Client: The target is a haemophore haem-binding domain-containing protein from Mycobacteriaceae.

Target: MSAVAVVVPVSAAAEPHDCSSVDKARQQIQQMTYTQGQSASQVGATRNRAIAEVLRNAAAGTTDDLVRTRATDAAAAADQYADQLSAVTSVTEILPSQNDAMVRAVNAMATLEQICPIVQPQEVPEPQEVPPPS

Starting minibinder: EEELSKEEEIAELKEKIEALMLEIQEIYKELLLRKSPEEREELVEEMDEIFERIEELIEEVKELEE

Folding the sequences together gives this model.
Amino acid sequence: MSAVAVVVPVSAAAEPHDCSSVDKARQQIQQMTYTQGQSASQVGATRNRAIAEVLRNAAAGTTDDLVRTRATDAAAAADQYADQLSAVTSVTEILPSQNDAMVRAVNAMATLEQICPIVQPQEVPEPQEVPPPS
Amino acid sequence: EEELSKEEEIAELKEKIEALMLEIQEIYKELLLRKSPEEREELVEEMDEIFERIEELIEEVKELEE
Repeated sequence: MSAVAVVVPVSAAAEPHDCSSVDKARQQIQQMTYTQGQSASQVGATRNRAIAEVLRNAAAGTTDDLVRTRATDAAAAADQYADQLSAVTSVTEILPSQNDAMVRAVNAMATLEQICPIVQPQEVPEPQEVPPPS
Repeated sequence: EEELSKEEEIAELKEKIEALMLEIQEIYKELLLRKSPEEREELVEEMDEIFERIEELIEEVKELEE
């Protein structure tokens, strides 16, 4: 039981957590767009439901307990924010509970970022560097 | 009569509030994806300014709806 507790060898220093599913989730979130014809609150609710699903998929895609926990927490926070946004029937009724839920969602993602830092999403498409046409 | 004109003003203000709320959702998405605390701070400042404008517009709507 305890003997496996330190299975994080020297490679833990290079990549202590498996973040591949979280990196994919962030790319999916970045690509999300708005649906025309809905109120801003409904657009936000729909997008946060999608964010929560993507984050739950990320949690299911890793065996790292801490990554799974933080992705699950972030998914729950996004769903709670979507709940608040779905309840809005008038743009003149912005509630403090919506702001609290938004802050929790941002903080949950920031907590996930602490162990799965956001690196440039794919900045250099690797060395392909085509000879500059000159 | 003139009630339609007042409803028209309210509708225009609500459209502006809607547009600003969509900007809030865009900034929120950026907050989820930003790399640095400094970038997040800038986005929070922008969001605060937009919320202030939204509050002003909501007050105008409430005065017209009385």

Consultant: All structures and outcomes here are computed predictions, not measurements, and real binding may differ.

Client: The first step puts I17Y, K29W and I58L in the binder. I17 touches target V91 and I58 target T92, while K29 hydrogen-bonds to the target backbone at Q30 and M32. Worth it?

Consultant: Probably not; predicted binding falls sharply. No reliable bound arrangement emerges, so contacts cannot explain why. The starting design remains the template, the best so far, on which the next step builds.

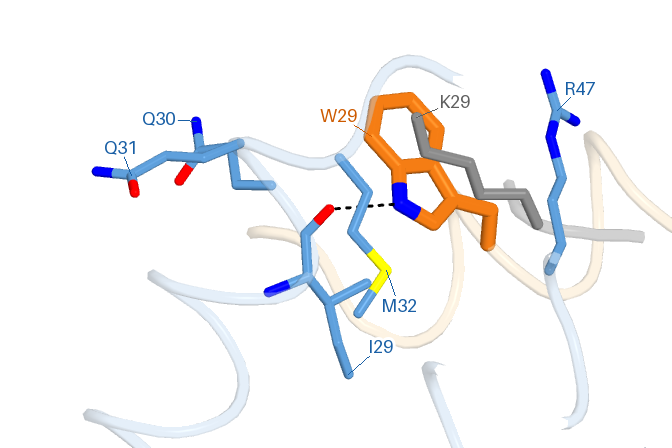
Binder K29W near target Q30, M32 and R47, with the old side chain gray, the new one orange and target residues blue. Dashes in these pictures mark polar contacts in a single prediction; the text follows the consensus of the predictions, so the two can differ.

Client: Next are L31V, L32Q, I54R and K62Q. L31 rests on target V106, and L32 on target I51, V106 and M109; the others only graze the target. Which way does binding move?

Consultant: Downward, in the prediction. V31 keeps its contact, but Q32 retains only target M109. A polar amide probably suits that hydrophobic patch poorly.

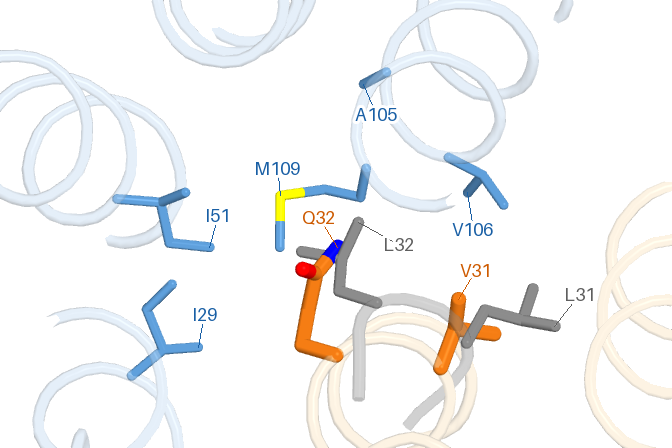
Binder L32Q and L31V beside target I51, V106 and M109.

Client: Take Q25M, K29N, L31F and F51I. Q25 hydrogen-bonds to target Y81 and K29 to the target backbone; L31 meets target V106, and F51 target M102. Better, worse or tie?

Consultant: Predicted to be much worse. M25 touches target Y81 without the hydrogen bond, N29 and I51 hardly reach the target, and F31 keeps its contact. Lost polar anchors may contribute.

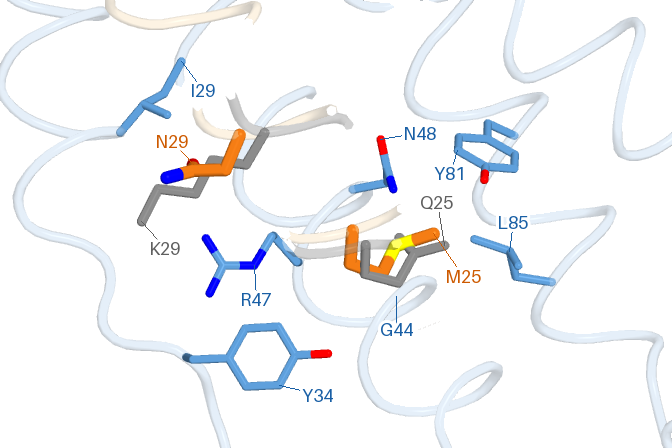
Binder Q25M and K29N near target G44, R47 and Y81.

Client: Now K29F, L32V, E55Q and K62R. K29 lies near positively charged target R47, L32 covers the hydrophobic patch, and E55 and K62 make little contact. Is the interaction likely to be reinforced?

Consultant: Yes, a gain is expected, and this becomes the template. F29 lies against target I29 and R47, while Q55 and R62 hydrogen-bond to the target backbone at I94 and T92, respectively. Less charge repulsion and these new contacts may outweigh V32's looser fit.

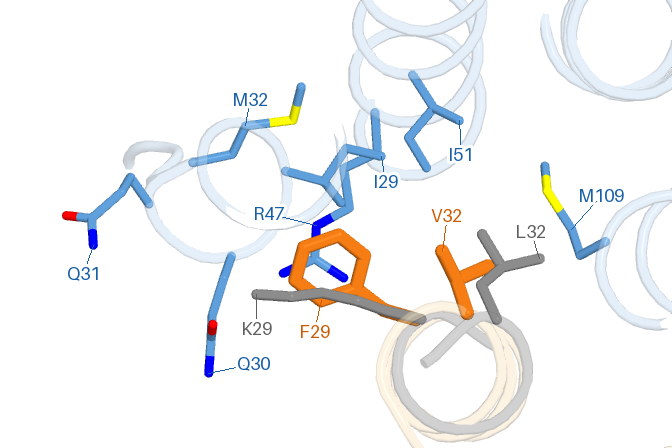
Binder K29F and L32V among target I29, R47, I51 and M109.

Client: Consider R34G, M47I and D48F. R34, in the binder's loop, brushes target E113 and I118; M47 touches target M102, and D48 hydrogen-bonds to target N99. Gain or loss?

Consultant: Seemingly a gain, as modelled, so all three join the template. I47 keeps target M102, and F48 spreads over target N99, M102 and V103. Burying that largely nonpolar surface plausibly helps, though no mutation is tested alone.

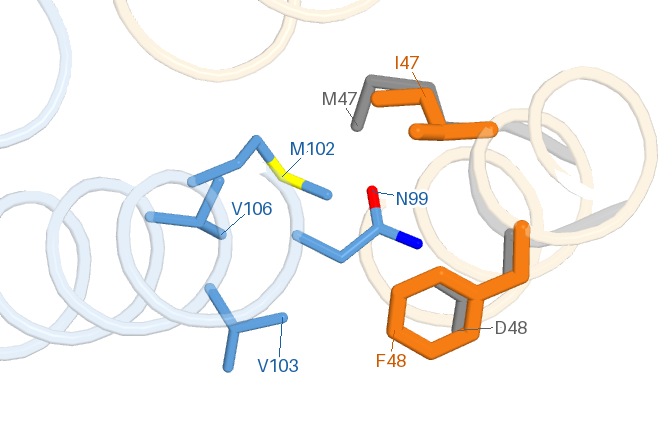
Binder D48F and M47I against target N99, M102 and V103.

Client: What about E18Q, Y28F, L33A and I58M? E18 hydrogen-bonds to target A40's backbone and Y28 to target N48; L33 touches target I29 and Q30, and I58 target T92. Help or hurt?

Consultant: They hurt predicted binding badly. M58 adds target I94, but both hydrogen bonds vanish and A33 scarcely makes contact. F28 preserves the ring's packing, hinting that the tyrosine hydroxyl matters.

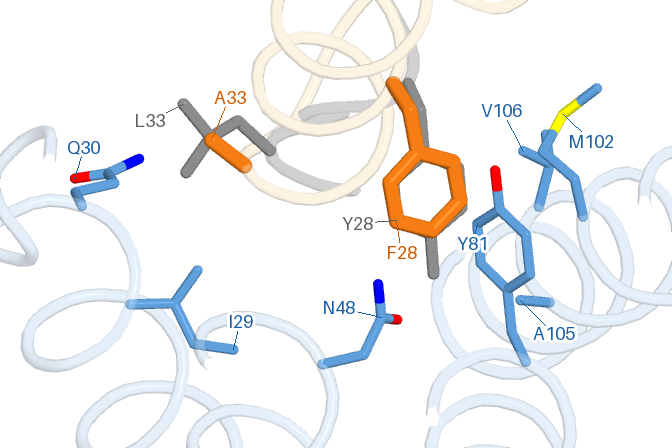
Binder Y28F and L33A with target I29, Q30, N48 and Y81.

Client: Then K14Q, L22I and V61P, where the existing residues touch target V91, A40 and T92, respectively. Worth making?

Consultant: Probably not; a steep drop is predicted. Q14 and I22 keep their partners, but P61 loses target T92. Proline lacks a backbone hydrogen-bond donor and may disturb the binder's second helix.

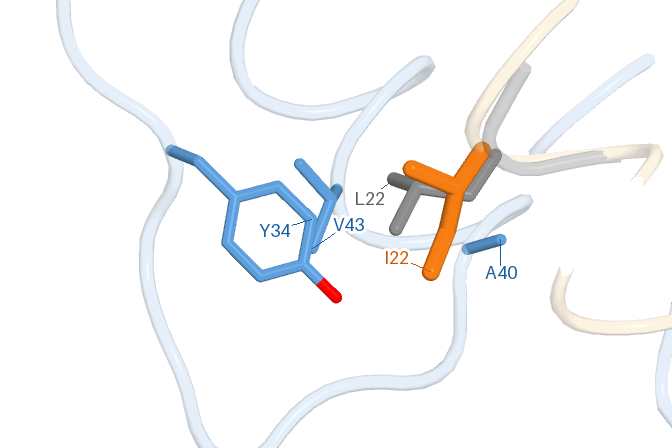
Binder L22I near target Y34, A40 and V43.

Client: Next, E18D, K35A and F51S. E18 contacts target S39 and A40, K35 skims target E113, and F51 now lies on target I94, L95, P96 and N99. Where does binding go?

Consultant: Upward, by prediction, making this the template. D18 keeps the bond to target A40's backbone, and S51 hydrogen-bonds to target N99. Binder Q55 and I58 gain packing on target P96 and I94, so the small serine perhaps lets the second helix settle against that loop.

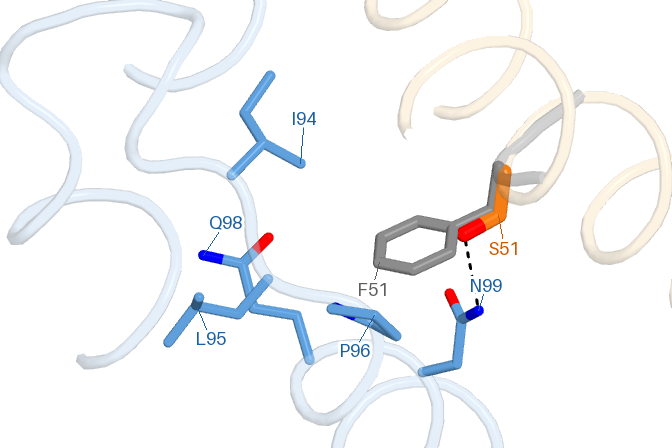
Binder F51S beside target I94, P96 and N99.

Client: Try E26A, R40K, I47A and I54R. E26 hydrogen-bonds to target Y34 and forms a salt bridge with target R47. R40 meets target V106 and A110, I47 target M102, and I54 target I94. Better, worse or tie?

Consultant: Far worse, as computed. K40 pairs with target E113 and A47 still reaches target M102, but A26 loses both partners and R54 makes only glancing contact. Those losses probably outweigh the new salt bridge.

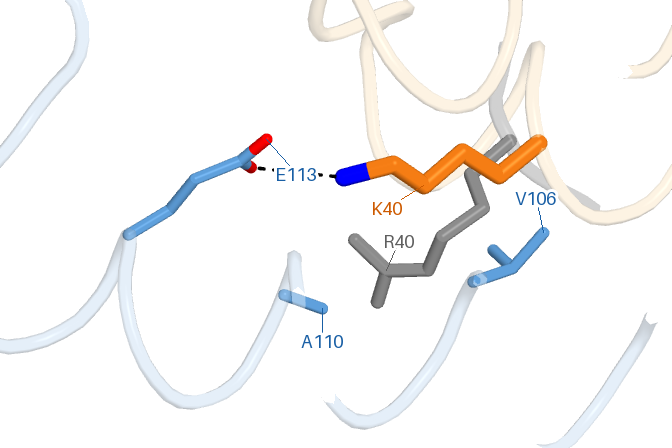
Binder R40K near target V106, A110 and E113.

Client: Now I24F, Q25F and S51N. I24 grazes target Y81, Q25 hydrogen-bonds to it, and S51 bonds to target N99. Is the interaction reinforced?

Consultant: No, it is expected to be severely undermined. F24 reaches target M102, and F25 contacts target A40, G44, Y81 and L85, but both hydrogen bonds disappear. Extra packing apparently fails to replace them.

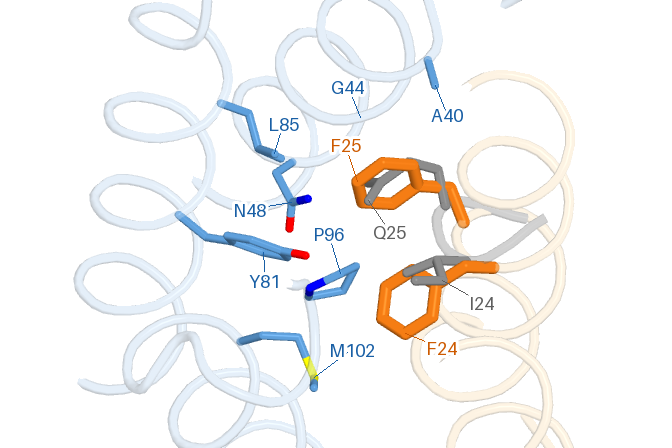
Binder Q25F and I24F among target G44, Y81, L85 and M102.

Client: Consider M21F, Q25L and Y28T. M21 touches target A40 and I94, and Q25 bonds to target Y81. Y28 nestles among target N48, Y81, M102, A105 and V106. Gain or loss?

Consultant: A large predicted loss. F21 adds target L85, but L25 cannot form the side-chain hydrogen bond, and T28 keeps only target M102. Threonine probably leaves the ring's pocket underfilled.

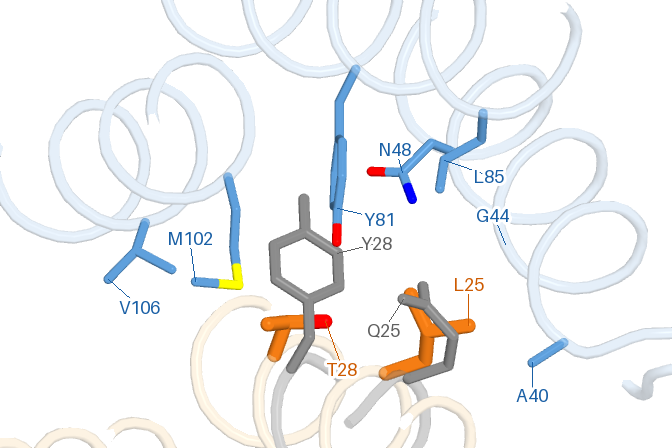
Binder Q25L and Y28T with target N48, Y81, M102 and V106.

Client: How about L22R, F29L and L31W? L22 touches target A40, F29 target I29, R47 and I51, and L31 target V106. Help or hurt?

Consultant: They hurt greatly in the model. R22 adds target Y34 and W31 stays on target V106, but L29 holds only target R47. Leucine may not span the patch as phenylalanine does.

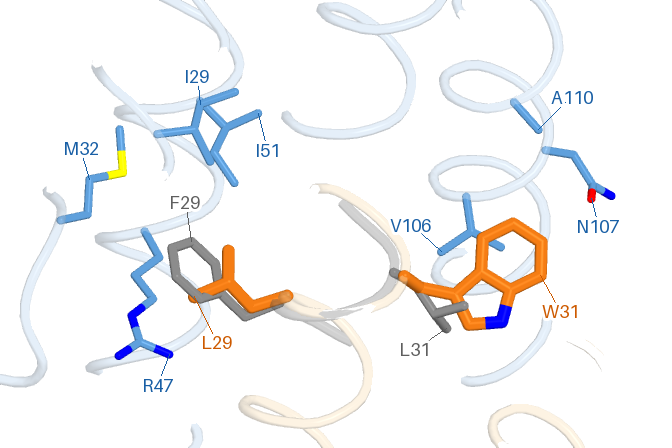
Binder F29L and L31W near target I29, R47, I51 and V106.

Client: Next are F29V, I54P and Q55K. F29 covers that same patch, I54 leans on target I94, and Q55 bonds to I94's backbone. Worth it?

Consultant: Probably not; computed binding is much weaker. V29 only brushes the target, while P54 and K55 lose steady contact. Shorter reach and a proline within a helix are plausible causes.

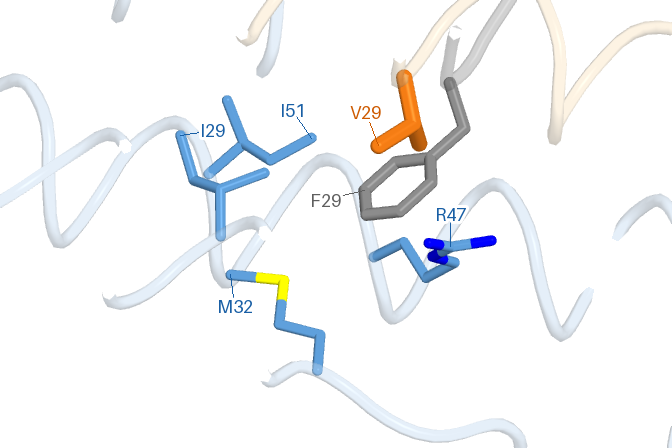
Binder F29V beside target I29, R47 and I51.

Client: Then S51F, I54L and I58H. S51 bonds to target N99, both isoleucines touch target I94, and I58 also meets target T92. Which direction?

Consultant: Steeply downward, as predicted. All three contact target I94, and H58 bonds to the target backbone at V91 and T92. Binder positions 51 and 55 lose their hydrogen bonds, which may matter, but the contacts don't clearly explain so large a fall.

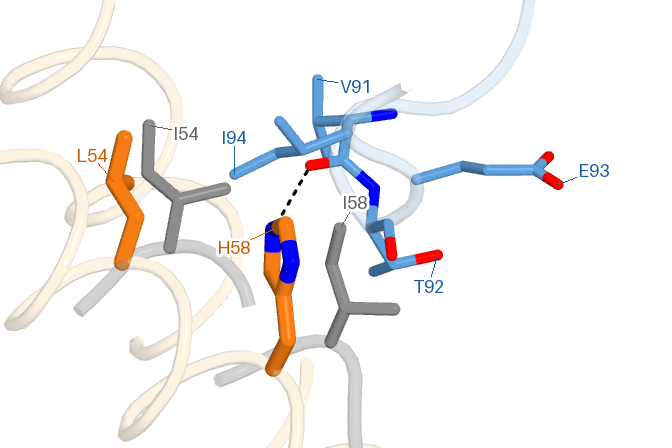
Binder I58H and I54L along target V91, T92 and I94.

Client: Take E26Y, L33Y, R40M and R62Q. E26 pairs with target Y34 and R47, L33 touches target I29 and Q30, R40 meets target V106 and A110, and R62 bonds to target T92. Better, worse or tie?

Consultant: Much worse, in the prediction. Y33 keeps its partners, but M40 loosens, and Y26 and Q62 have no stable contact. The missing polar links are likely contributors.

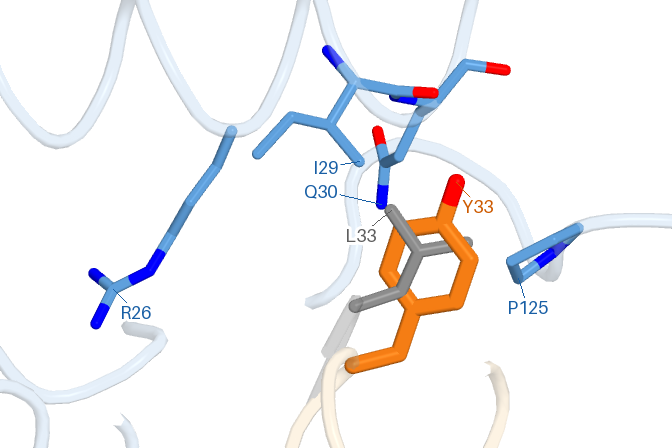
Binder L33Y near target R26, I29 and Q30.

Client: Now V32P, L33P and R62L. V32 sits on target I51 and M109, L33 on target I29 and Q30, and R62 bonds to target T92. Is the interaction reinforced?

Consultant: No, it is predicted to weaken greatly. P32 and L62 disengage, and P33 shifts to target I118. Adjacent prolines probably distort the end of the binder's first helix.

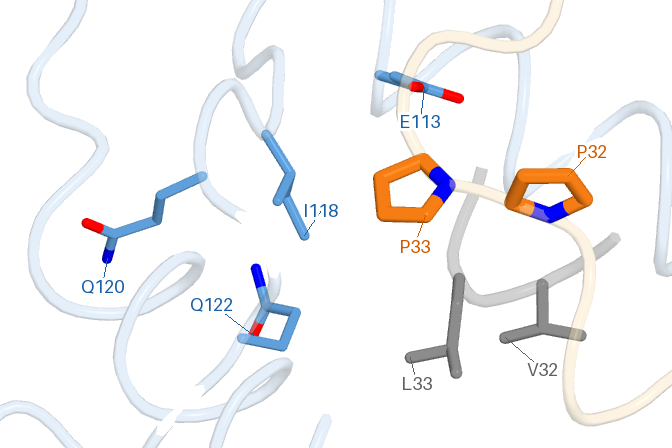
Binder L33P and V32P near target E113 and I118, with the old binder laid onto the new pose.

Client: Which design comes out best?

Consultant: The template from step eight, with far better predicted binding than the start. It carries E18D, K29F, L32V, R34G, K35A, M47I, D48F, F51S, E55Q and K62R.

Final sequence: EEELSKEEEIAELKEKIDALMLEIQEIYFELVLGASPEEREELVEEIFEISERIQELIEEVRELEE

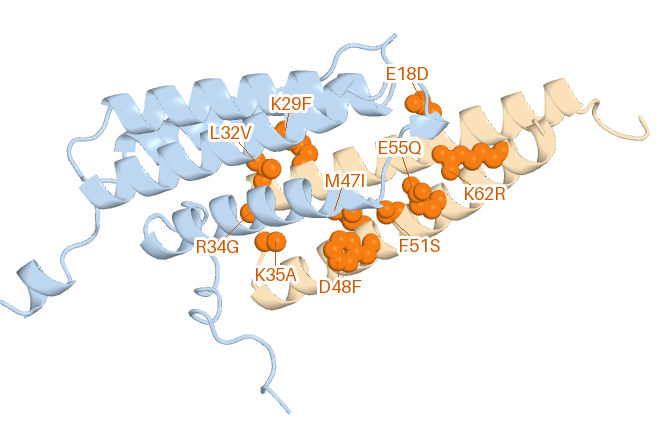
The final complex, with the target pale blue, the binder pale orange and side chains that differ from the start as orange spheres.

Client: What does this target want from a binder?

Consultant: On the binder's first helix, the predictions favor Q25 and Y28 hydrogen-bonding to target Y81 and N48, acidic E26 opposite target R47, and F29 with nonpolar residues at 32 and 33 around target I29 and I51.

On the second, they favor hydrophobic I47 and F48 over target M102, small polar S51 at target N99, I54 and I58 against target I94, and Q55 and R62 bonding to that loop's backbone.

They disfavor prolines in the helices, hydrophobic replacements for binder Q25, and losing the rings at binder 28 and 29. Because the mutations come in groups, each preference remains an inference.